# Side-chain replacements in a minibinder designed against a bacterial response regulator

Target, a bacterial response regulator: MAAPSHIRILIIDDDQDICEYMKTMLEATGYGVDTLQDPTQAVDQIRDTEYHLLIVDLMMPRLDGIELIQRIRKVDSDVAVVVFTGYPSVETAVDALKLNVSDYVRKPFDHEEFRETIVEVLRKKGLLRDPEEELHRAIGANIRRIRKERDLTLKQLARRTGLSVSLLSQIERAESSASVSSLYKIAVALGEKLTVLFGDF

Starting binder, 78 residues: RRLTKDEELFEVFMELFDFLEDLFEEDGGDPRNPRARVIYEWFLRQAEEELEEILENVSEEQRRRARRRMRRLRRLRQ

Computed backbone of the complex, before any changes:
């Protein structure tokens, strides 16, 4: 499944190697990624570009990461924030919780742990599509494509399948889950095997 | 002779089992294959209850075949 192309992430960490490492991993997944090594510029950058997720290190010169998150929350109370720090403490974990941080993670981390953390945060914020929802979209799109190739209206397909126009429309738009029986009737009416409706999503 | 509606659906489920098994084999048999996993999870959530309903109306041999295939599919997914 293709990664979501509209997700924008800002990494705020003074360590250039960490920024490059995280950016490379996240871009490989398909996210849009910017890095920022000077935390004092973060609020202006967040105003100029709409980010869905901020990755913040706590121990930075010039501006403490907790203070940075406080400033961020004054201009955006809702953006997802994940802390990655090599200097975890109960005090900063409690502070991050009070600032509505989505996750608080200790450095070092491995590649898979990092990726899973980011996916889980984005999913809980409703920013990533469920793989099953993507399947339903693929099925609906394939039904619509094949129906149009056969020059059939929804009304004509409804007549052939015994399904309502409303249900077929919902299935094509992935607004309703289709039973195996419904998919079979549709496939027969389109002159296709059921398995063709799954496509290559 | 013509098949009943339940017999037609039973054959559709047998084709679906063939498809899922081929999908796991096509990708080198990797049970963590994302595409196969998504379709398999859909099958478990959307289709299994429907299958059990039609299995009440098919022969005992057909019922045993379907359940054997379901067990095999679960092992392939692991």
């Amino acid at each position: 499944m293709a990664a979501p192309s509209h997700i924008r992430i800002l990494i705020i960490d003074d360590d250039q190697d960490i920024c490059e490492y995280m950016k490379t991993m996240l871009e490989a997944t398909g996210y849009g990624v910017d890095t920022l090594q000077d935390p004092t510029q973060a609020v202006d950058q967040i105003r100029d570009t709409e980010y869905h997720l901020l990755i913040v290190d706590l121990m930075m010169p010039r501006l403490d990461g907790i203070e940075l998150i406080q400033r961020i929350r004054k201009v955006d109370s809702d953006v997802a924030v994940v802390v990655f720090t090599g200097y975890p403490s109960v005090e900063t974990a409690v502070d991050a919780l009070k600032l509505n941080v989505s996750d608080y993670v200790r450095k070092p981390f491995d590649h898979e742990e990092f990726r899973e953390t980011i996916v889980e945060v984005l999913r809980k914020k409703g920013l990533l599509r469920d793989p099953e929802e993507e399947l339903h979209r693929a099925i609906g799109a394939n039904i619509r494509r094949i129906r149009k190739e056969r020059d059939l209206t929804l009304k004509q397909l409804a007549r052939r399948t015994g399904l309502s126009v409303s249900l077929l429309s919902q299935i094509e738009r992935a607004e309703s889950s289709a039973s195996v029986s419904s998919l079979y009737k549709i496939a027969v009416a389109l002159g296709e095997k059921l398995t063709v409706l799954f496509g290559d999503f | 002779r013509r098949l009943t509606k339940d017999e037609e659906l039973f054959e559709v489920f047998m084709e679906l089992f063939d498809f899922l098994e081929d999908l796991f084999e096509e990708d080198g048999g990797d049970p963590r294959n994302p595409r196969a996993r998504v379709i398999y999870e859909w099958f478990l959530r959307q289709a299994e209850e429907e299958l059990e309903e039609i299995l009440e109306n098919v022969s005992e041999e057909q019922r045993r075949r379907a359940r054997r295939r379901m067990r095999r599919l679960r092992r392939l997914r692991q």

The starting binder placed two helices against a largely helical site in the target's C-terminal region. From binder helix 1, Leu9, Val12, Phe13, Leu16 and Phe19 covered target Val180, Ser181, Tyr184, Thr195 and Phe198. From helix 2, Val38, Ile39 and Trp42 met a hydrophobic patch around target Leu135, Phe198 and Phe201, while binder Arg35, Arg45, Gln46 and Glu50 made polar contacts along the edges.

All structures and binding effects described here were computed, not measured. Each variant was compared with the best design at that point, called the reference, and every replacement was in the binder.

## 1. L9A and V38F

L9A with V38F was a large loss for predicted binding, and the starting design remained the reference. Leu9 had touched target Ser181, and Val38 had fitted against target Pro131, Leu135 and Phe201. The variant could not be placed reliably on the target. Alanine may have removed useful surface, or phenylalanine may have crowded its neighbours, but the effects were not separable.

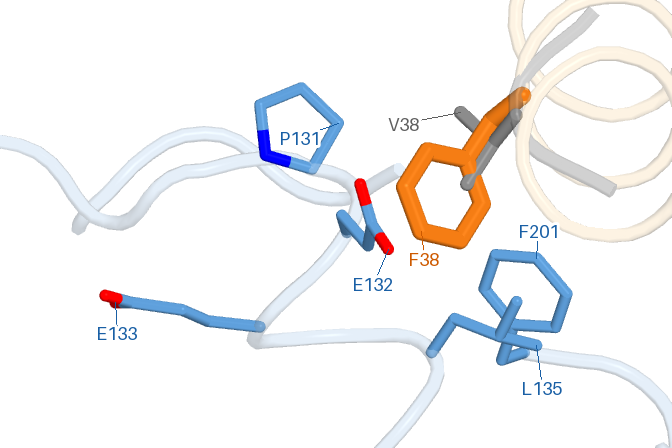
V38F, with the variant laid onto the earlier pose, showing the old side chain in gray, the new one in orange, and target Pro131, Glu132, Glu133, Leu135 and Phe201 in blue. Each close-up shows one of several predicted models, with close polar atoms joined by dashes; only those that persist from model to model count as bonds in the text.

## 2. F13V and R45N

In the presence of F13V and R45N, modelled binding appeared diminished, and neither was kept. Phe13 had rested against target Val180, while Arg45 formed a salt bridge with target Glu132. No dependable arrangement emerged for the variant. Valine offers less reach than phenylalanine, and neutral asparagine cannot form a salt bridge, so either could have contributed.

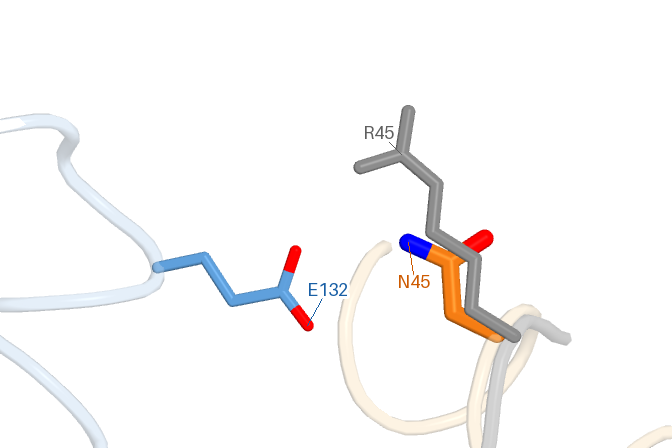
R45N beside target Glu132.

## 3. L16F

According to the prediction, the L16F variant bound about as well as the reference, which was retained. Leucine and phenylalanine both lay against target Phe198, suggesting that this helix 1 position accepted a larger hydrophobic group without profiting from it. New contacts elsewhere, including a hydrogen bond from binder Glu50 to target Ser181, brought no evident benefit.

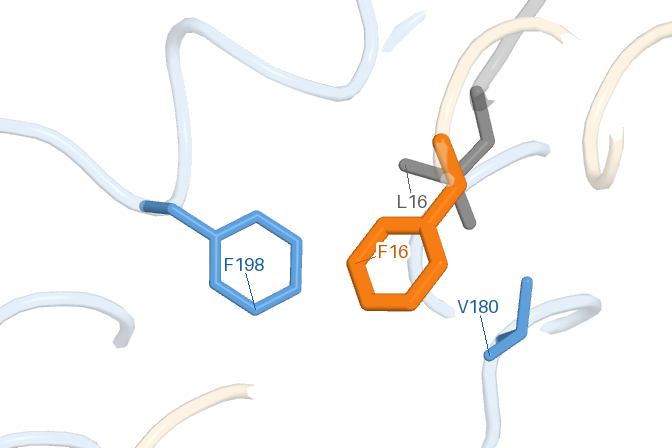
L16F with target Val180 and Phe198.

## 4. V38F and E50I

With V38F and E50I in place, the binder was expected to bind far worse, and both were dropped. Glu50 had hydrogen-bonded to the backbone of target Val180 and Ser181, which an isoleucine side chain cannot do. The variant's position on the target was uncertain. V38F had now featured in both large losses, consistent with limited room near target Pro131 and Leu135, although each time it had a companion replacement.

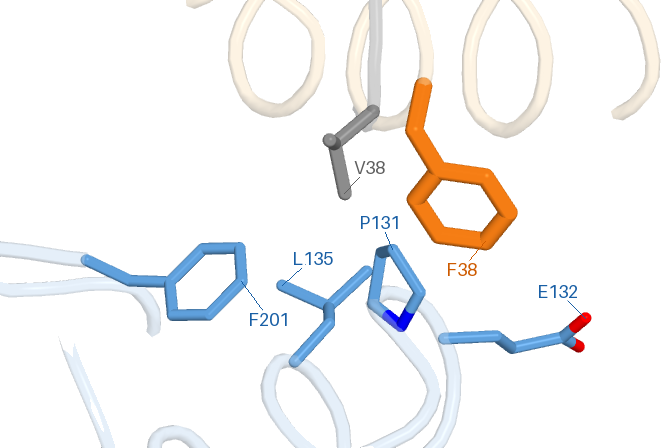
V38F among target Pro131, Glu132, Leu135 and Phe201.

## 5. I39K

I39K was roughly neutral for predicted binding and was not adopted. Ile39 had touched target Leu135, Phe198 and Phe201. Lysine kept only Phe201 but added a hydrogen bond to its backbone, while binder Arg35 lost its bond to target Gly199. The new polar contact at the end of the target chain may have offset the reduced hydrophobic packing.

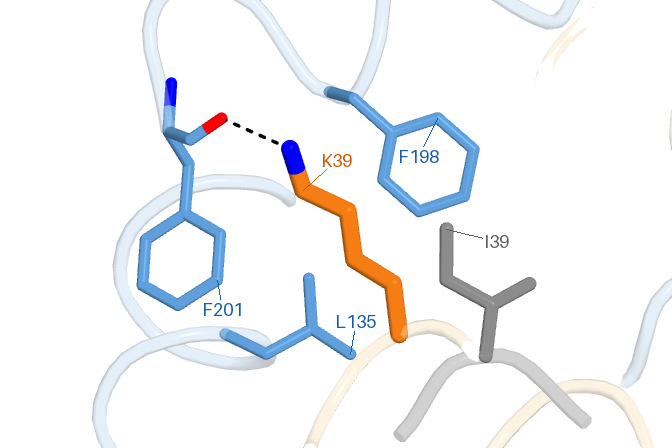
I39K near target Leu135, Phe198 and Phe201.

## 6. W42I

Computed binding appeared weaker in the presence of W42I, so the reference stood. Trp42 had occupied the middle of the interface, spanning target Leu135, Val180, Leu183 and Phe198. With isoleucine there, no well-defined complex was obtained. Because both residues are hydrophobic, the loss suggested that this patch needed the breadth and reach of the indole ring.

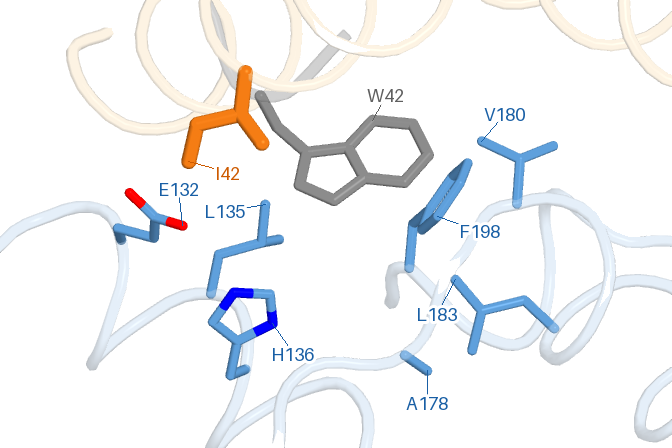
W42I with surrounding target residues, including Leu135, Val180, Leu183 and Phe198.

## 7. I39W

The prediction had the I39W variant binding better than the reference, and it became the new reference. Trp39 lay against target Phe198 and Phe201, giving up isoleucine's contact with Leu135. Elsewhere, binder Gln46 reached target Val180, and binder Glu50 gained a hydrogen bond to target Ser181. Those adjustments had also accompanied the neutral I39K, so the likelier source of the gain was a broad aromatic ring meeting the target's phenylalanines.

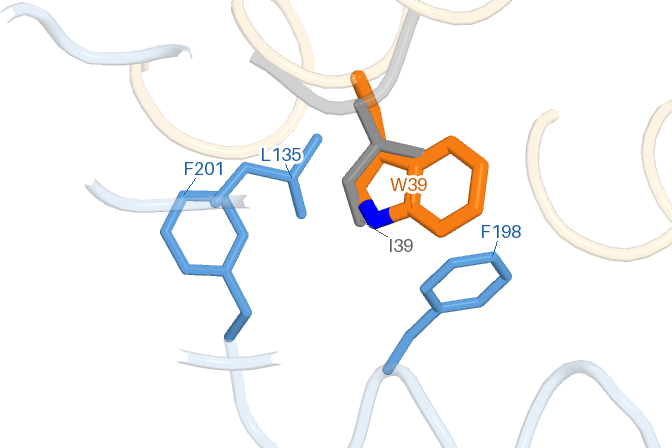
I39W near target Leu135, Phe198 and Phe201.

## 8. F13M and W42V

Carrying F13M and W42V, the binder was predicted to bind far worse, and the pair was discarded. In the reference, both Phe13 and Trp42 touched target Val180, with Trp42 also meeting target Glu132, Leu135, Leu183 and Phe198. The variant's contacts could not be assigned with confidence. Valine probably left the central patch underfilled, in keeping with W42I, though the share due to Met13 was unknown.

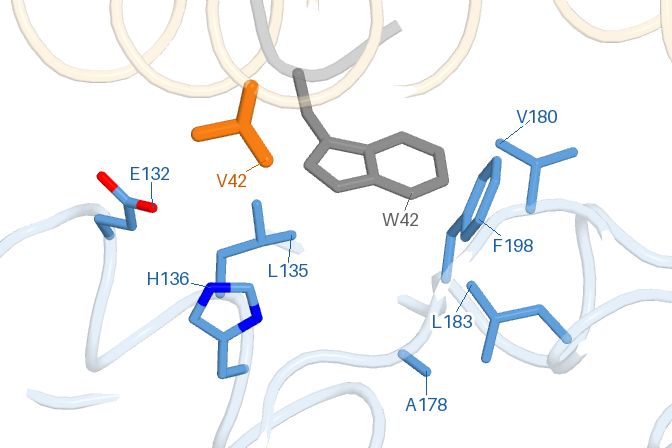
W42V with nearby target residues, including Glu132, Leu135, Val180, Leu183 and Phe198.

## 9. V12I and R35N

V12I with R35N was a major setback for modelled binding, and the reference was unchanged. Val12 had sat against target Tyr184. Arg35 had lain along target Phe201 and hydrogen-bonded to the backbone there and at Asp200. No trustworthy placement was found for the variant. Asparagine may have been too short to reach this terminal loop, and even the extra carbon of isoleucine may have disturbed the fit of helix 1.

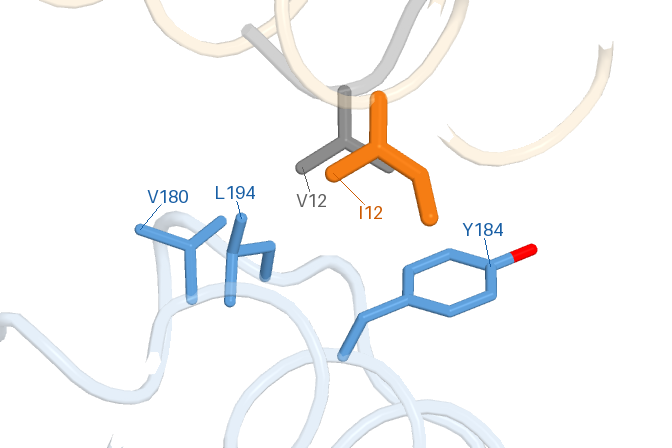
V12I beside target Val180, Tyr184 and Leu194.

## 10. W39I and Q46Y

With W39I and Q46Y present, predicted binding appeared essentially unaffected, and the reference kept Trp39 and Gln46. The restored Ile39 regained target Leu135. Whereas Gln46 had touched target Val180, Tyr46 lay against target Glu132 and Ser177 and hydrogen-bonded to the glutamate. Since isoleucine had been the poorer residue at position 39 in variant 7's comparison, the tie suggested that Tyr46 made up for the missing tryptophan.

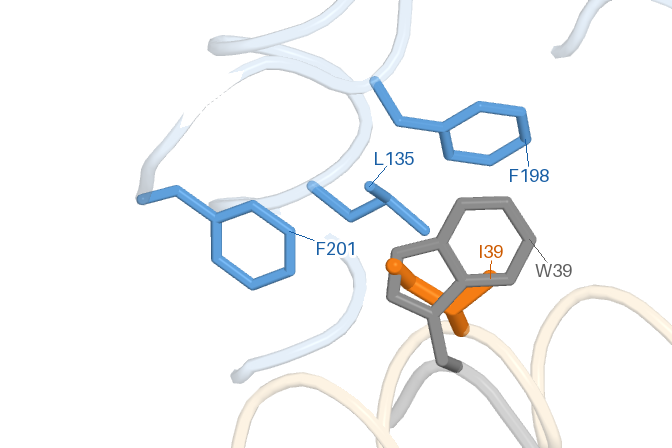
W39I near target Leu135, Phe198 and Phe201.

## 11. Q46Y and A47Q

According to the prediction, the variant with Q46Y and A47Q bound far better than the reference, and both replacements were carried forward. Tyr46 again traded target Val180 for a hydrogen bond to Glu132, and its ring met Glu132, His136 and Ser177. Ala47 had made no steady target contact, whereas Gln47 hydrogen-bonded to the backbone of target Ala178 and Val180 and touched Ser179 and Val180.

The binder also shifted. Its Trp39 reached target Ile139 and its Glu8 bonded to target Tyr184, while its Leu16 and Trp42 lost contact with target Val180. Glutamine's amide can both donate and accept hydrogen bonds, which plausibly suited the exposed target backbone, but the gain could not be divided between the replacements.

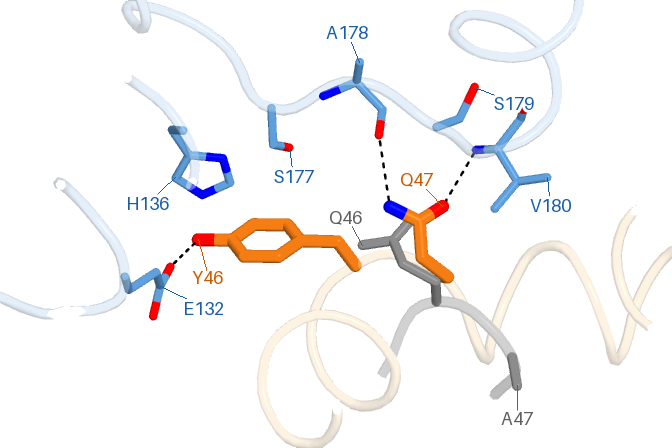
Q46Y and A47Q, with the old binder laid onto the new pose, beside target Glu132, His136 and Ser177 through Val180.

## 12. F13Y

With F13Y in place, the binder was expected to bind about the same, and the replacement was not taken up. Tyr13 touched target Val180 as phenylalanine had, while binder Glu50 lost its hydrogen bond to that residue's backbone. The added hydroxyl found no target partner, so the shared ring presumably did the same work in both designs.

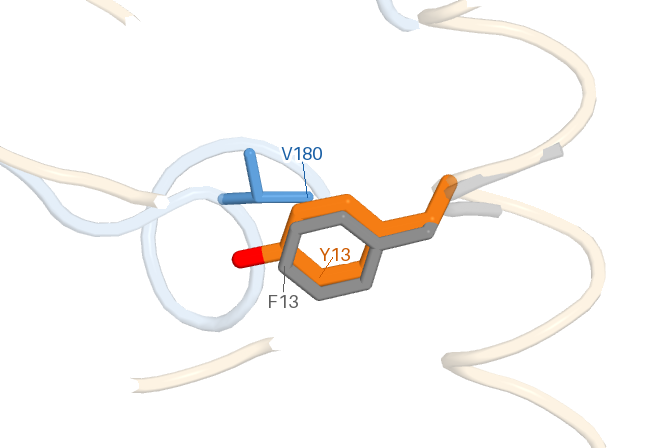
F13Y against target Val180.

## 13. F13Y and L44E

F13Y with L44E was a gain for predicted binding, and this variant became the reference. Tyr13 stayed against target Val180, and binder Glu50 lost the same backbone bond as before. Neither Leu44 nor Glu44, on helix 2, made steady contact with the target. Because F13Y alone had been neutral, the improvement pointed to L44E, by itself or together with Tyr13. The contacts did not explain it.

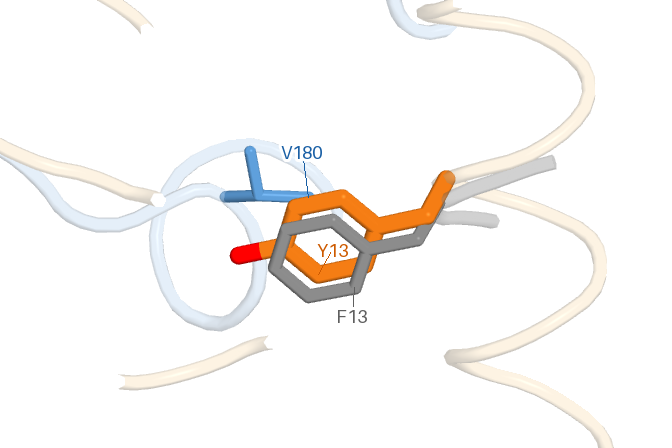
F13Y beside target Val180.

## 14. V12E

In the presence of V12E, computed binding appeared sharply diminished, and Val12 was retained. Glu12 still touched target Tyr184, but binder Glu8 lost both its hydrogen bond and its packing with that tyrosine. A new bond from binder Glu50 to target Ser179 did not compensate. Partly burying a carboxylate was probably costly, and its charge may also have repelled Glu8, one helical turn away.

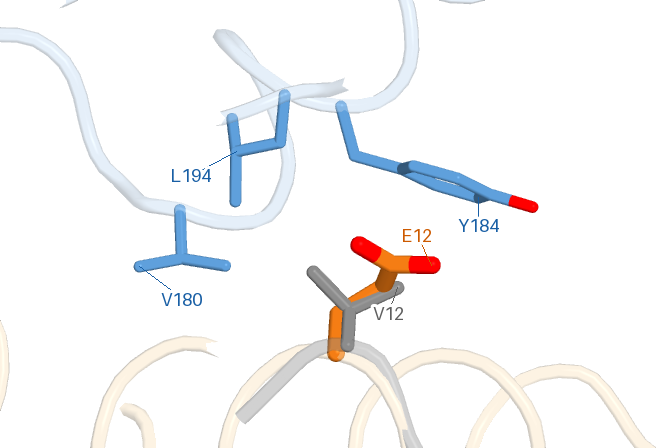
V12E with target Val180, Tyr184 and Leu194.

## 15. W39V and W42M

The variant with W39V and W42M was predicted to bind far worse than the reference and was set aside. Trp39 had contacted target Leu135, Ile139, Phe198 and Phe201 and hydrogen-bonded to the Phe201 backbone, while Trp42 covered target Leu135, Leu183 and Phe198. The model settled on no clear binding geometry. Removing both indole rings probably stripped much of the hydrophobic centre from the interface.

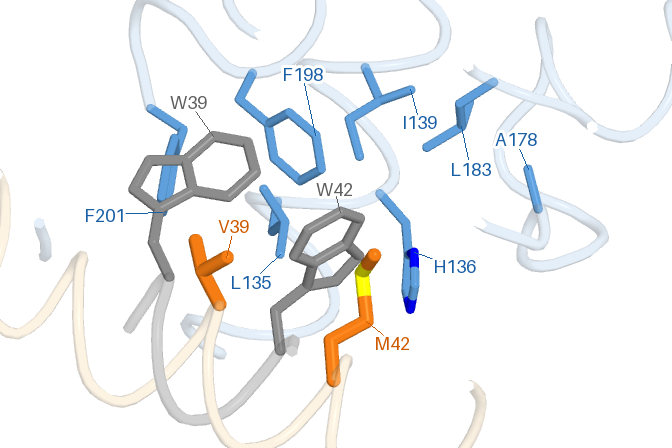
W42M and W39V among target residues including Leu135, Ile139, Leu183, Phe198 and Phe201.

## 16. V38Y and Q47M

With V38Y and Q47M in place, expected binding was far poorer, and neither was kept. The binder adopted a different pose. Val38 had touched target Pro131 and Leu135, but Tyr38 met target Asp103 and the backbone of Tyr104. Met47 lay against target Pro88, Ser89 and Val90, in place of glutamine's bonds to target Ala178 and Val180. Extra bulk at position 38, loss of the amide at 47, or both may have disfavoured the original site.

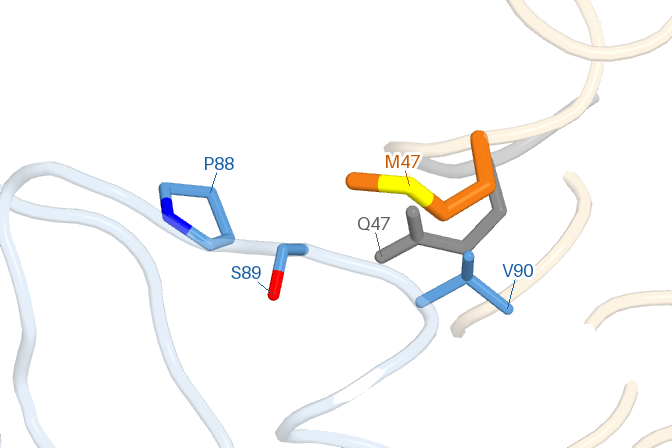
Q47M, with the old binder laid onto the new pose, near target Pro88, Ser89 and Val90.

## 17. L9T and Q47T

L9T with Q47T was a heavy loss for modelled binding, leaving the reference in place. Leu9 had covered target Val180 and Ser181, next to the backbone held by binder Gln47. Where the variant sat was unresolved. Threonine offers less hydrophobic surface than leucine and less reach than glutamine, so either replacement could have loosened the hold on this segment.

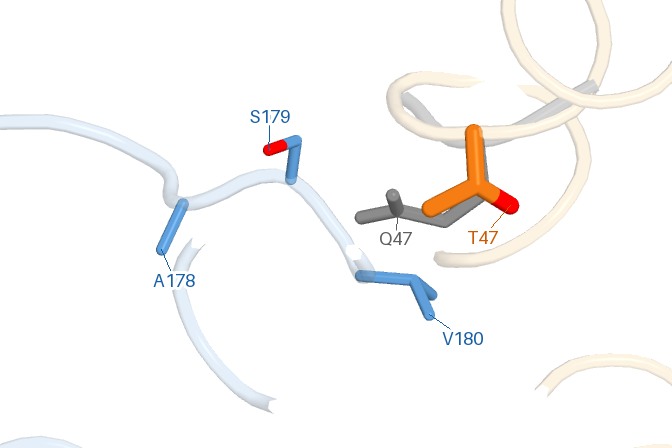
Q47T, with the variant laid onto the earlier pose, beside target Ala178, Ser179 and Val180.

## Final design

The best design overall was variant 13, which carried F13Y, I39W, L44E, Q46Y and A47Q. It was predicted to bind far better than the starting design, and its interface was modelled with confidence.

Final binder: RRLTKDEELFEVYMELFDFLEDLFEEDGGDPRNPRARVWYEWFERYQEEELEEILENVSEEQRRRARRRMRRLRRLRQ

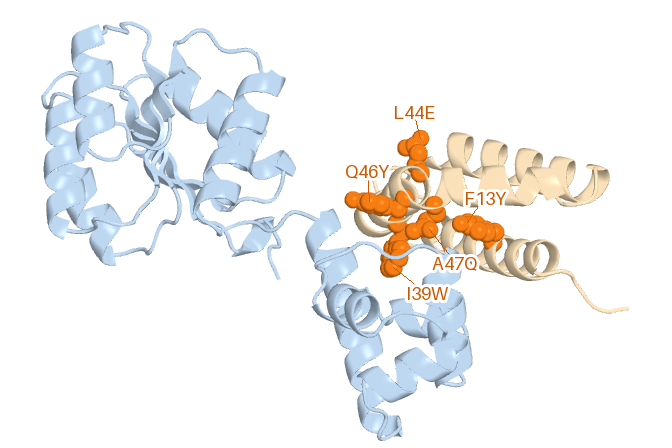
The whole final complex, with the target in pale blue, the binder in pale orange and the side chains that differ from the start as orange spheres.

## What this target wants from a binder

The predictions favoured large aromatic side chains on binder helix 2. Trp42 covered target Leu135, Leu183 and Phe198, and Trp39 extended that cover to target Ile139 and Phe201. Position 42 looked the stricter, since every variant that shrank it fared worse, whereas position 39 accepted lysine about as well as isoleucine.

Around this centre, the predictions favoured side chains long enough to reach polar partners. The largest gain came jointly from Tyr46, bonded to target Glu132, and Gln47, bonded to the target backbone at Ala178 and Val180. The best design also kept Arg35 at the target's C-terminus, Arg45 against target Glu132 and Glu50 against target Ser181, although these were replaced only in paired changes. Glu44 appeared helpful alongside Tyr13 without steadily touching the target.

On helix 1, the favoured face was mostly hydrophobic: Leu9 and either phenylalanine or tyrosine at 13 against target Val180, Val12 against target Tyr184, and leucine or phenylalanine at 16 against target Phe198.

The predictions argued most directly against a negative charge at binder position 12 and a smaller residue at 42. Less certainly, because the evidence came from paired replacements, they also disfavoured an aromatic ring at 38, a shorter residue at 9 and the loss of glutamine at 47.